Shaping an antibody against an Acidaminococcus DUF2922 protein

A tyrosine in a loop of the target, the DUF2922 domain-containing protein from Acidaminococcus, sits among several light-chain residues of the starting antibody Fv. The heavy chain covers a neighbouring strand and helix, and the two chains meet over a proline in another loop.

Target sequence: MYNKNHNLDIMFKDGYKNSRTVRIPCPKETLTAEAVTAAAQEIINLGTLLTDKNYPLVSMTSAKVKLVTDILDK

Starting design: VH: EVQLVQSGAEVKKPGESLKISCKGSGYGFSFHYIGWVRQMPGKGLEWMGVIFPLNSGTRYSPSFQGQVTISADKSISTAYLQWSSLKASDTAMYYCARTYYFRYGGRYNYLMDVWGKGTTVTVSS VL: QSVLTQPPSASGTPGQRVTISCSGSSSNIGSNFVYWYQQLPGTAPKLFIYRDRPADSGVPDRFSGSKSGTSASLAISGLRSEDEADYYCAATDSSSNSLVFGTGTKVTVL

A model of the two together, with the target as the first chain:
Amino acid sequence: MYNKNHNLDIMFKDGYKNSRTVRIPCPKETLTAEAVTAAAQEIINLGTLLTDKNYPLVSMTSAKVKLVTDILDK
Amino acid sequence: EVQLVQSGAEVKKPGESLKISCKGSGYGFSFHYIGWVRQMPGKGLEWMGVIFPLNSGTRYSPSFQGQVTISADKSISTAYLQWSSLKASDTAMYYCARTYYFRYGGRYNYLMDVWGKGTTVTVSS
Amino acid sequence: QSVLTQPPSASGTPGQRVTISCSGSSSNIGSNFVYWYQQLPGTAPKLFIYRDRPADSGVPDRFSGSKSGTSASLAISGLRSEDEADYYCAATDSSSNSLVFGTGTKVTVL
């Protein structure tokens, strides 16, 4: 089961404390800290996503599930 | 705050076993690597290996493969370094450090950012 | 097994610039990022430099790093008495897939 109205926002840092957020729409309803950490490590291991200062991601700093409502959609 | 608290100093004799600990707090312990570093008296730093506590995946420096065991108990946020039979040459300071393991340009990198204060191990007759 | 080579010591007077070399190979410094650690007497190492400059805002900007080919350098501008410590370079070695440290350099402030 998936939360269609939510996004999972994972914030990462580089080695200089700059950050980048990766957004994953429709996260699983049974999301665990273990699953998020495994996904975050896979994102780090891709090695192609960079901060806006062009440095590689080295660590997840937070992960938050946020409600998303399209103000124009009924 | 992020802290790594290491177990107290040890005085042992050759042939004895030993397990020293490193307890992390202030962060998601299971979800970050822990590395171990040896520093013999008056000598430099030597990387021993790392563990990922979530799955207990380990990687050893070639110099330490088969010489020590790195383990973790994620339920109590603790990593361990263990010898089955100590030698006098194991006399050293042992540090644990939180380690980022990441990829860039097709290459993997280690970055140790937070260090414990160390555990002194003395092995003598 | 791989180790990075550093001079055993370096010295300067307050205000001077001191540099510390770190020599490696194509499988470590030549391919991968270089880190520098400061170890004050009787304390644990602290990460000072990631690649070319301080990783942490608590580390003075007068510390900087560089590399060329298979060698790296740490520079300390405006040397101060609190900079008296041991300094270690480090890099991942791709052939052993391990982190390797330099032999260490003791910096003395005269």
């Amino acid at each position: 089961m998936y939360n269609k109205n939510h996004n999972l926002d994972i914030m990462f840092k580089d080695g200089y404390k700059n950050s980048r957020t990766v957004r994953i729409p429709c996260p699983k309803e049974t999301l665990t800290a273990e699953a998020v950490t495994a996904a975050a490590q896979e994102i780090i291991n891709l090695g192609t996503l960079l901060t806006d200062k062009n440095y590689p991601l080295v660590s997840m700093t937070s992960a938050k599930v946020k409600l998303v409502t399209d103000i124009l959609d009924k | 705050e992020v802290q790594l608290v290491q177990s107290g100093a040890e005085v042992k004799k050759p042939g004895e076993s030993l397990k020293i600990s490193c307890k992390g707090s202030g962060y998601g312990f299971s979800f970050h690597y822990i590395g171990w570093v040896r520093q013999m008296p008056g000598k430099g730093l030597e990387w021993m290996g790392v563990i990922f506590p979530l799955n207990s995946g380990t990687r050893y420096s070639p110099s330490f493969q088969g010489q020590v065991t790195i383990s973790a108990d994620k339920s109590i946020s603790t990593a361990y370094l263990q010898w089955s039979s100590l030698k006098a040459s194991d006399t050293a300071m042992y540090y644990c450090a939180r380690t980022y393991y990441f990829r860039y340009g097709g290459r993997y990198n280690y970055l140790m950012d937070v260090w414990g204060k160390g555990t002194t191990v003395t092995v003598s007759s | 097994q791989s180790v990075l080579t550093q001079p055993p010591s370096a010295s300067g007077t307050p205000g001077q610039r001191v540099t510390i070399s770190c020599s490696g190979s194509s499988s470590n410094i030549g391919s991968n990022f270089v880190y520098w650690y400061q170890q004050l007497p009787g304390t644990a190492p602290k990460l000072f430099i990631y690649r070319d400059r301080p990783a942490d805002s608590g580390v003075p900007d007068r510390f900087s790093g560089s590399k060329s080919g298979t060698s790296a350098s740490l520079a300390i501008s405006g040397l101060r008495s609190e900079d008296e410590a041991d300094y270690y370079c480090a890099a991942t070695d791709s052939s052993s897939n391990s982190l390797v440290f330099g032999t260490g350099t003791k910096v003395t402030v005269l």

Numbering runs sequentially along each chain, without an antibody numbering scheme. Antibody residues are marked heavy or light; all others, including that tyrosine, Y16, belong to the target. All structures and outcomes here are computed predictions, and real binding may differ. Each round makes one or more replacements in the parent, the best design so far, and is compared with it.

1. Problem: What does light A55S do in CDR-L2? Solution: It ranks higher and becomes the parent. Alanine only grazes G15 and Y16, whereas serine packs against Y16. Light D52 also gains a backbone hydrogen bond to Y16, and heavy Y108 settles against N45. A closer fit around the target tyrosine probably contributes to the gain.

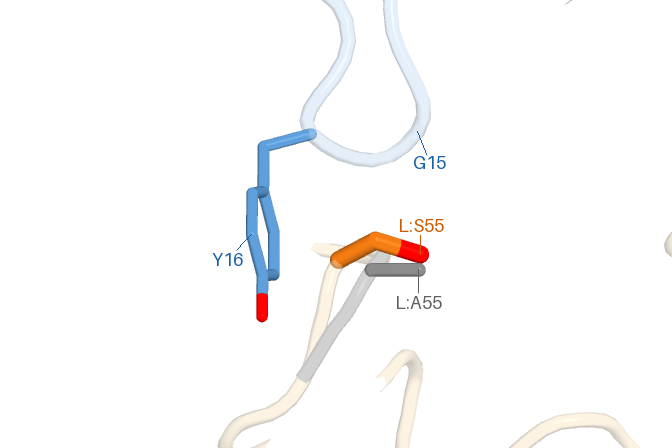
Light A55S beside G15 and Y16, with the old side chain gray, the new one orange and target residues blue. Dashes in these pictures mark polar contacts in a single prediction; a bond that most other predictions lack is treated as absent in the text.

2. Problem: How does light R53Y, in the same loop, fare? Solution: The variant ranks lower. Arginine lies against Y16 and hydrogen-bonds to Y55, but tyrosine hardly reaches either. Light D52 loses its hydrogen bonds to Y16, and light S55 its packing there. A rigid ring seems less suited to this spot than a long, flexible chain with a polar tip.

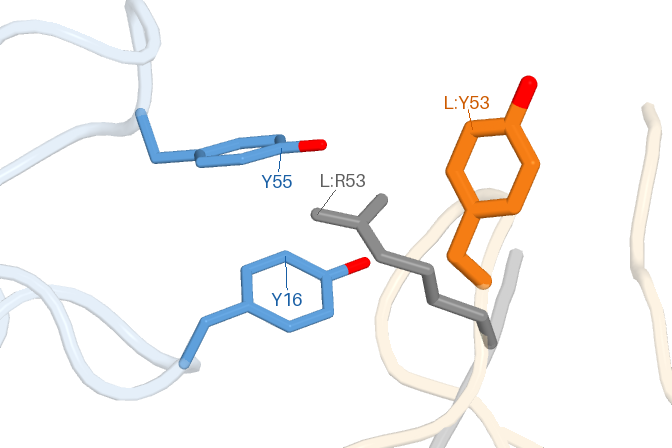
Light R53Y with target Y16 and Y55.

3. Problem: What follows from the framework replacement light Y50R? Solution: It ranks far lower. The parent's tyrosine rests against G15 and Y16 and makes a backbone hydrogen bond to Y16. The variant cannot be placed reliably, so its contacts are unknown. A charged, flexible chain is plausibly a poor substitute for a flat ring against this loop.

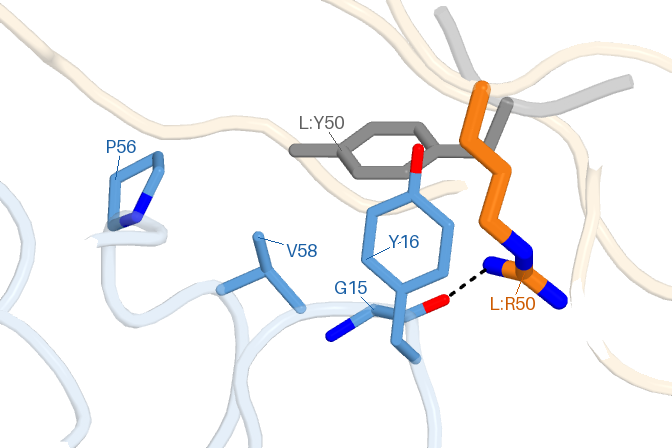
The site of light Y50R, with target G15, Y16, P56 and V58.

4. Problem: How does heavy L54V/Y101L combined with light Y50N compare? Solution: The combination ranks lower. In CDR-H2, the shorter heavy V54 keeps E34 but loses T37. In CDR-H3, heavy L101 retains the backbone hydrogen bond to Q41. Light N50 still engages Y16 and trades packing on G15 for a hydrogen bond to its backbone. Meanwhile, Y16 loses its packing with light S55 and its backbone bond with light D52. No single replacement can be assigned the blame.

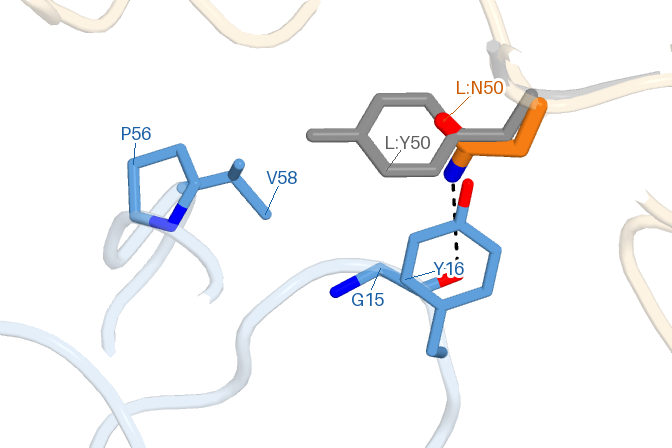
Light Y50N with target G15, Y16, P56 and V58.

5. Problem: What happens with a branched, nonpolar side chain, light R53I? Solution: It ranks below the parent. Isoleucine packs against Y16 and makes a backbone hydrogen bond to it, but the bond to Y55 disappears, as do those from light D52 to Y16. Together with round 2, this suggests that arginine both links the two target tyrosines and helps position its neighbour.

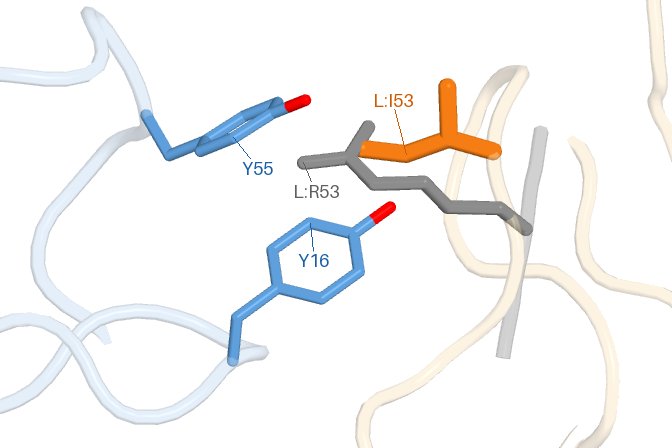
Light R53I with target Y16 and Y55.

6. Problem: Where does heavy F102L, in CDR-H3, place the design? Solution: Far lower in rank. Phenylalanine covers P56 and V58, a nonpolar patch where a target loop runs into a strand. With leucine, no dependable arrangement of the complex emerges. Since leucine is also hydrophobic, the ring's size and flat face probably matter.

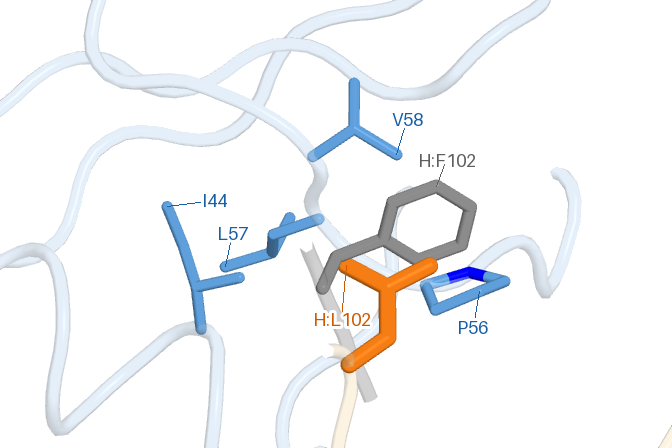
The site of heavy F102L, with target I44, P56, L57 and V58.

7. Problem: What is the effect of heavy R103Y, one position along? Solution: The design ranks lower. Arginine packs against N45, at the end of the target helix, and hydrogen-bonds to its backbone. Tyrosine keeps only the packing, so the likely cost is carrying a bulky side chain without that bond.

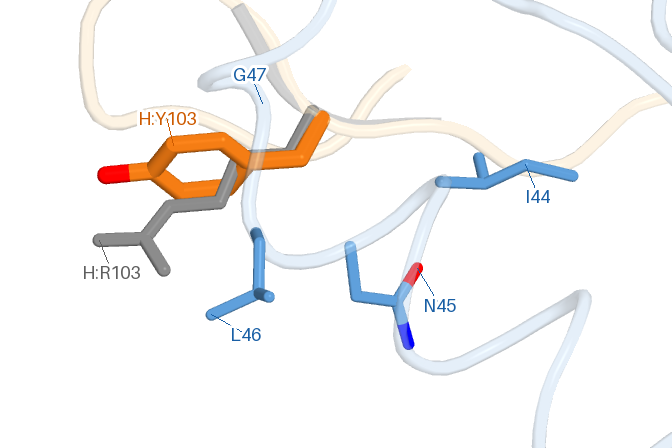
Heavy R103Y with target I44, N45, L46 and G47.

8. Problem: How does light F33H perform in CDR-L1? Solution: Histidine ranks lower. Phenylalanine sits against P56, which the smaller, more polar ring only brushes. Light R53 gains packing on Y55, while light D52 loses its backbone bond to Y16. Proline often pairs well with aromatic faces, and thinner cover of P56 may explain the drop.

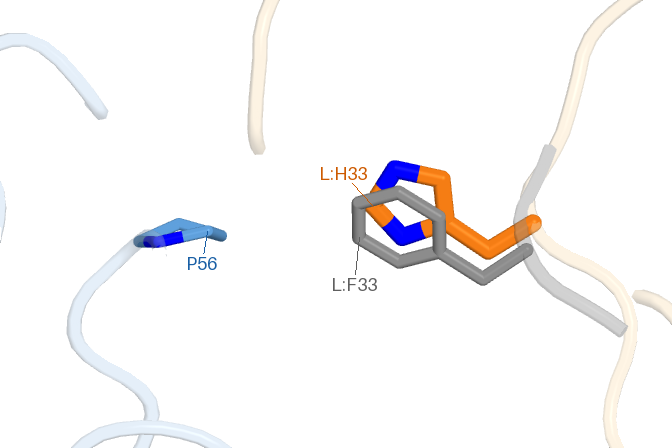
Light F33H beside target P56.

9. Problem: What comes of removing a side chain with heavy R103G? Solution: It ranks far higher and is carried forward. Arginine's packing and hydrogen bond at N45 give way to a bond between the glycine backbone and the backbone of I44. Glycine's small size and flexibility may let CDR-H3 approach the helix in a way that neither arginine nor tyrosine allows.

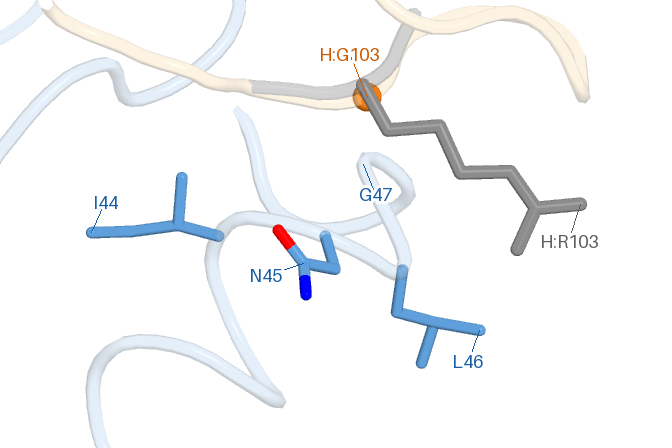
Heavy R103G with target I44, N45, L46 and G47.

10. Problem: What results from heavy Y100W/Y101L together with light P54V? Solution: This set ranks far lower. In the parent, heavy Y100 hydrogen-bonds to K13 and lies against V58 and S59, heavy Y101 packs against N45 and makes a backbone bond to Q41, and light P54 skims Y16. The variant has no trustworthy placement. Crowding by tryptophan, lost packing or a looser CDR-L2 could each contribute, but they cannot be separated.

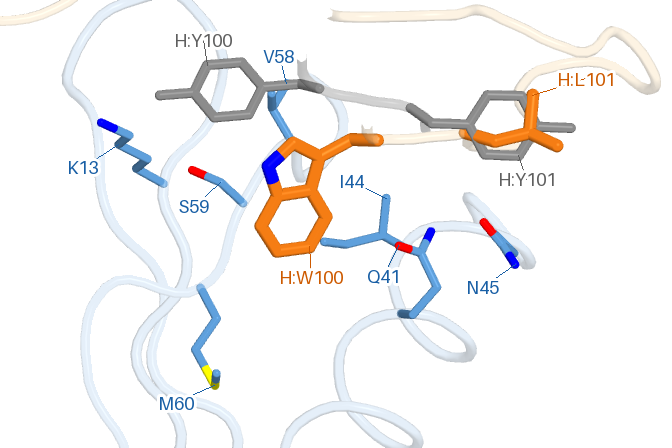
The sites of heavy Y100W/Y101L, with target K13, Q41, N45, V58 and S59.

11. Problem: How does heavy H32N, in CDR-H1, compare? Solution: It ranks about level, and the parent stays. Histidine lightly touches S59 and M60, and asparagine is similarly peripheral at S59. Heavy F31 picks up packing on M60. Light D52 loses its backbone bond to Y16, which suggests that this bond alone does not decide the ranking.

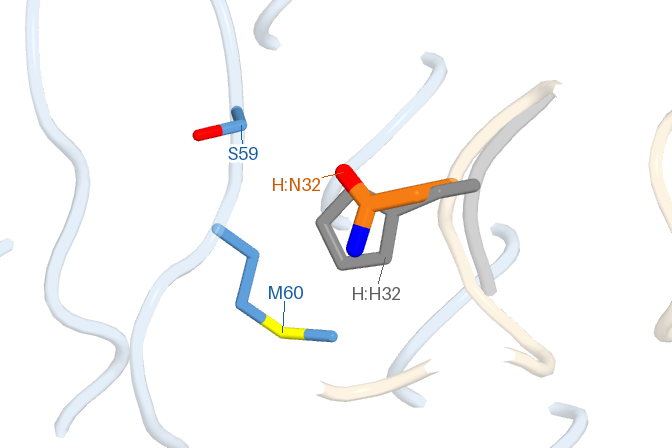
Heavy H32N with target S59 and M60.

12. Problem: What does heavy R98L do at the base of CDR-H3? Solution: The rank is essentially unchanged, so arginine remains. Leucine removes a positive charge close to the positive K13 and makes no steady target contact itself. Heavy H32 gains hydrogen bonds to S59 and the backbone of M60. These changes look favorable, and the contacts do not explain the lack of benefit.

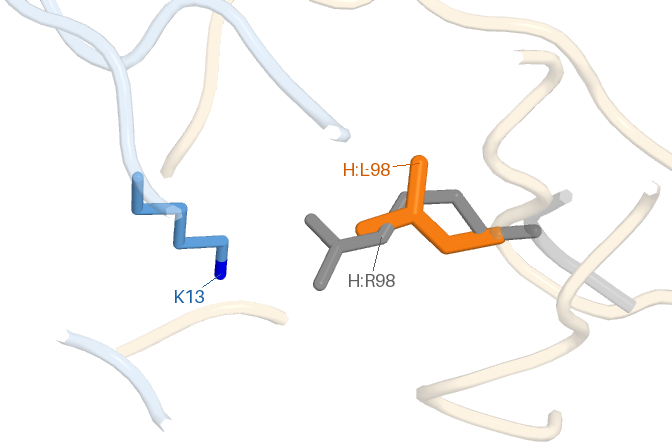
Heavy R98L near target K13.

13. Problem: How does heavy L54S/F102P with light R53L fare? Solution: It falls far lower in rank. The replacements remove the side chains that meet E34 and T37, P56 and V58, and Y16 and Y55, respectively, and the predicted complex is too uncertain to read. Earlier rounds make the losses of heavy F102 and light R53 plausible causes, though neither is isolated here.

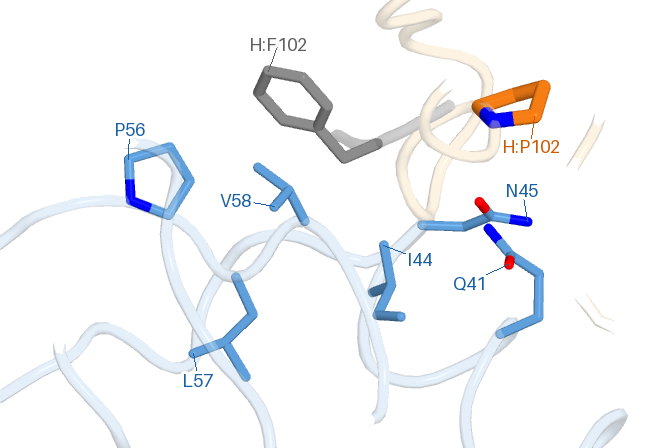
Heavy F102P, laid onto the parent's pose, with target Q41, I44, N45, P56, L57 and V58.

14. Problem: What happens when heavy Y100F removes a hydroxyl group? Solution: The two designs rank about the same, and tyrosine is kept. Phenylalanine gives up the hydrogen bond to K13 but still packs against V58 and S59. Light D52 also loses its backbone bond to Y16. Ring packing on the strand appears to be this position's main contribution.

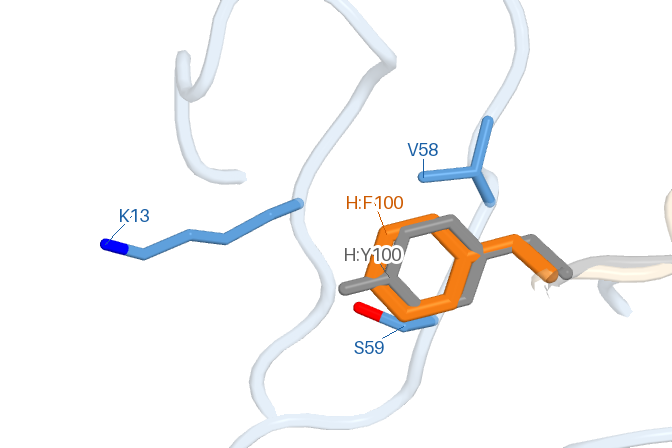
Heavy Y100F with target K13, V58 and S59.

15. Problem: What follows from heavy H32L/Y101R plus light D52E? Solution: The variant ranks far lower. Heavy L32 now packs against T37, and heavy R101 keeps the backbone bond to Q41 but loses the packing at N45. Light E52, longer than aspartate, loses the hydrogen bonds to Y16 and scarcely meets it. The antibody shifts: heavy F31 leaves A33 and meets E34, while heavy F52 and heavy L54 lose T37. This broad rearrangement may be the cost, but its source is unresolved.

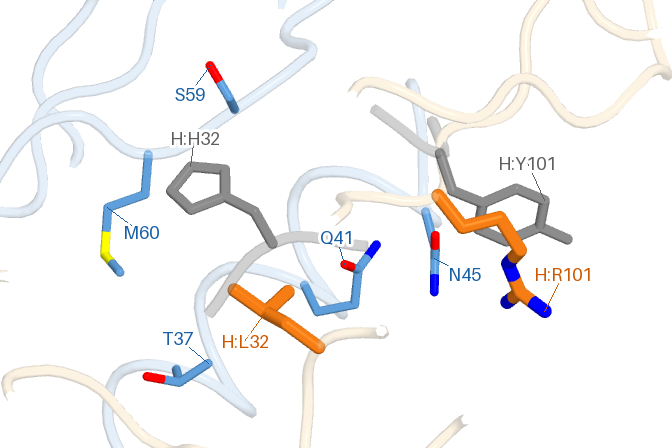
Heavy H32L/Y101R with target T37, Q41, N45, S59 and M60.

16. Problem: How does heavy F31M/H32N/L54N compare? Solution: It ranks higher and becomes the parent. Heavy M31 packs against M60, whereas phenylalanine lies on A33 and T37. Heavy N32 turns a glancing contact with S59 into a hydrogen bond. Heavy N54 keeps leucine's packing on E34 and T37 and adds a bond to the E34 backbone. Heavy F52 also gains Q41, and framework residue heavy K74 forms a salt bridge with E34. Better polar pairing may explain the gain, but credit belongs to the set, and heavy H32N alone is neutral.

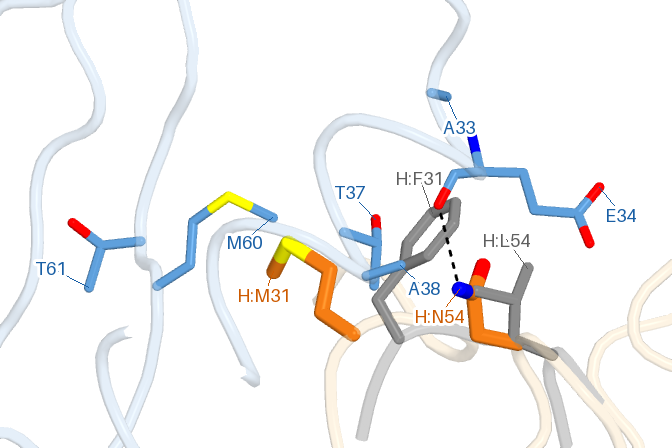
Heavy F31M/L54N with target A33, E34, T37 and M60.

The best design carries heavy F31M/H32N/L54N/R103G and light A55S. It ranks far higher than the start, and its interface is predicted with confidence.

Final design: VH: EVQLVQSGAEVKKPGESLKISCKGSGYGFSMNYIGWVRQMPGKGLEWMGVIFPNNSGTRYSPSFQGQVTISADKSISTAYLQWSSLKASDTAMYYCARTYYFGYGGRYNYLMDVWGKGTTVTVSS VL: QSVLTQPPSASGTPGQRVTISCSGSSSNIGSNFVYWYQQLPGTAPKLFIYRDRPSDSGVPDRFSGSKSGTSASLAISGLRSEDEADYYCAATDSSSNSLVFGTGTKVTVL

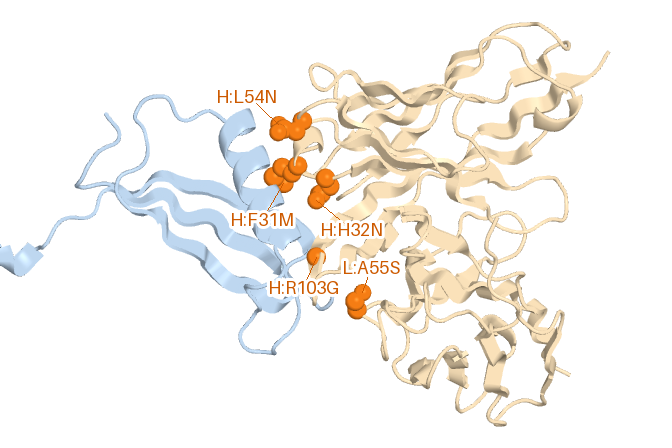
The whole final complex, with the target pale blue, the antibody pale orange and side chains that differ from the start as orange spheres.

Around Y16, the predictions favor a ring at light Y50, a short hydrogen-bonding side chain at light D52, a small serine at light S55, and the reach of light R53 across to Y55. Over P56, V58 and S59, they favor aromatic packing from light F33, heavy F102 and heavy Y100, where phenylalanine serves about as well.

Along the helix, they favor glycine at heavy 103, bonded backbone to backbone with I44. As a group, methionine at heavy 31 and asparagines at heavy 32 and 54 suit M60, S59 and E34.

The predictions argue against bulk at heavy 103, leucine at heavy 102, histidine at light 33, arginine at light 50, and aromatic or branched nonpolar side chains at light 53. Removing the like charge near K13 brings no clear predicted gain.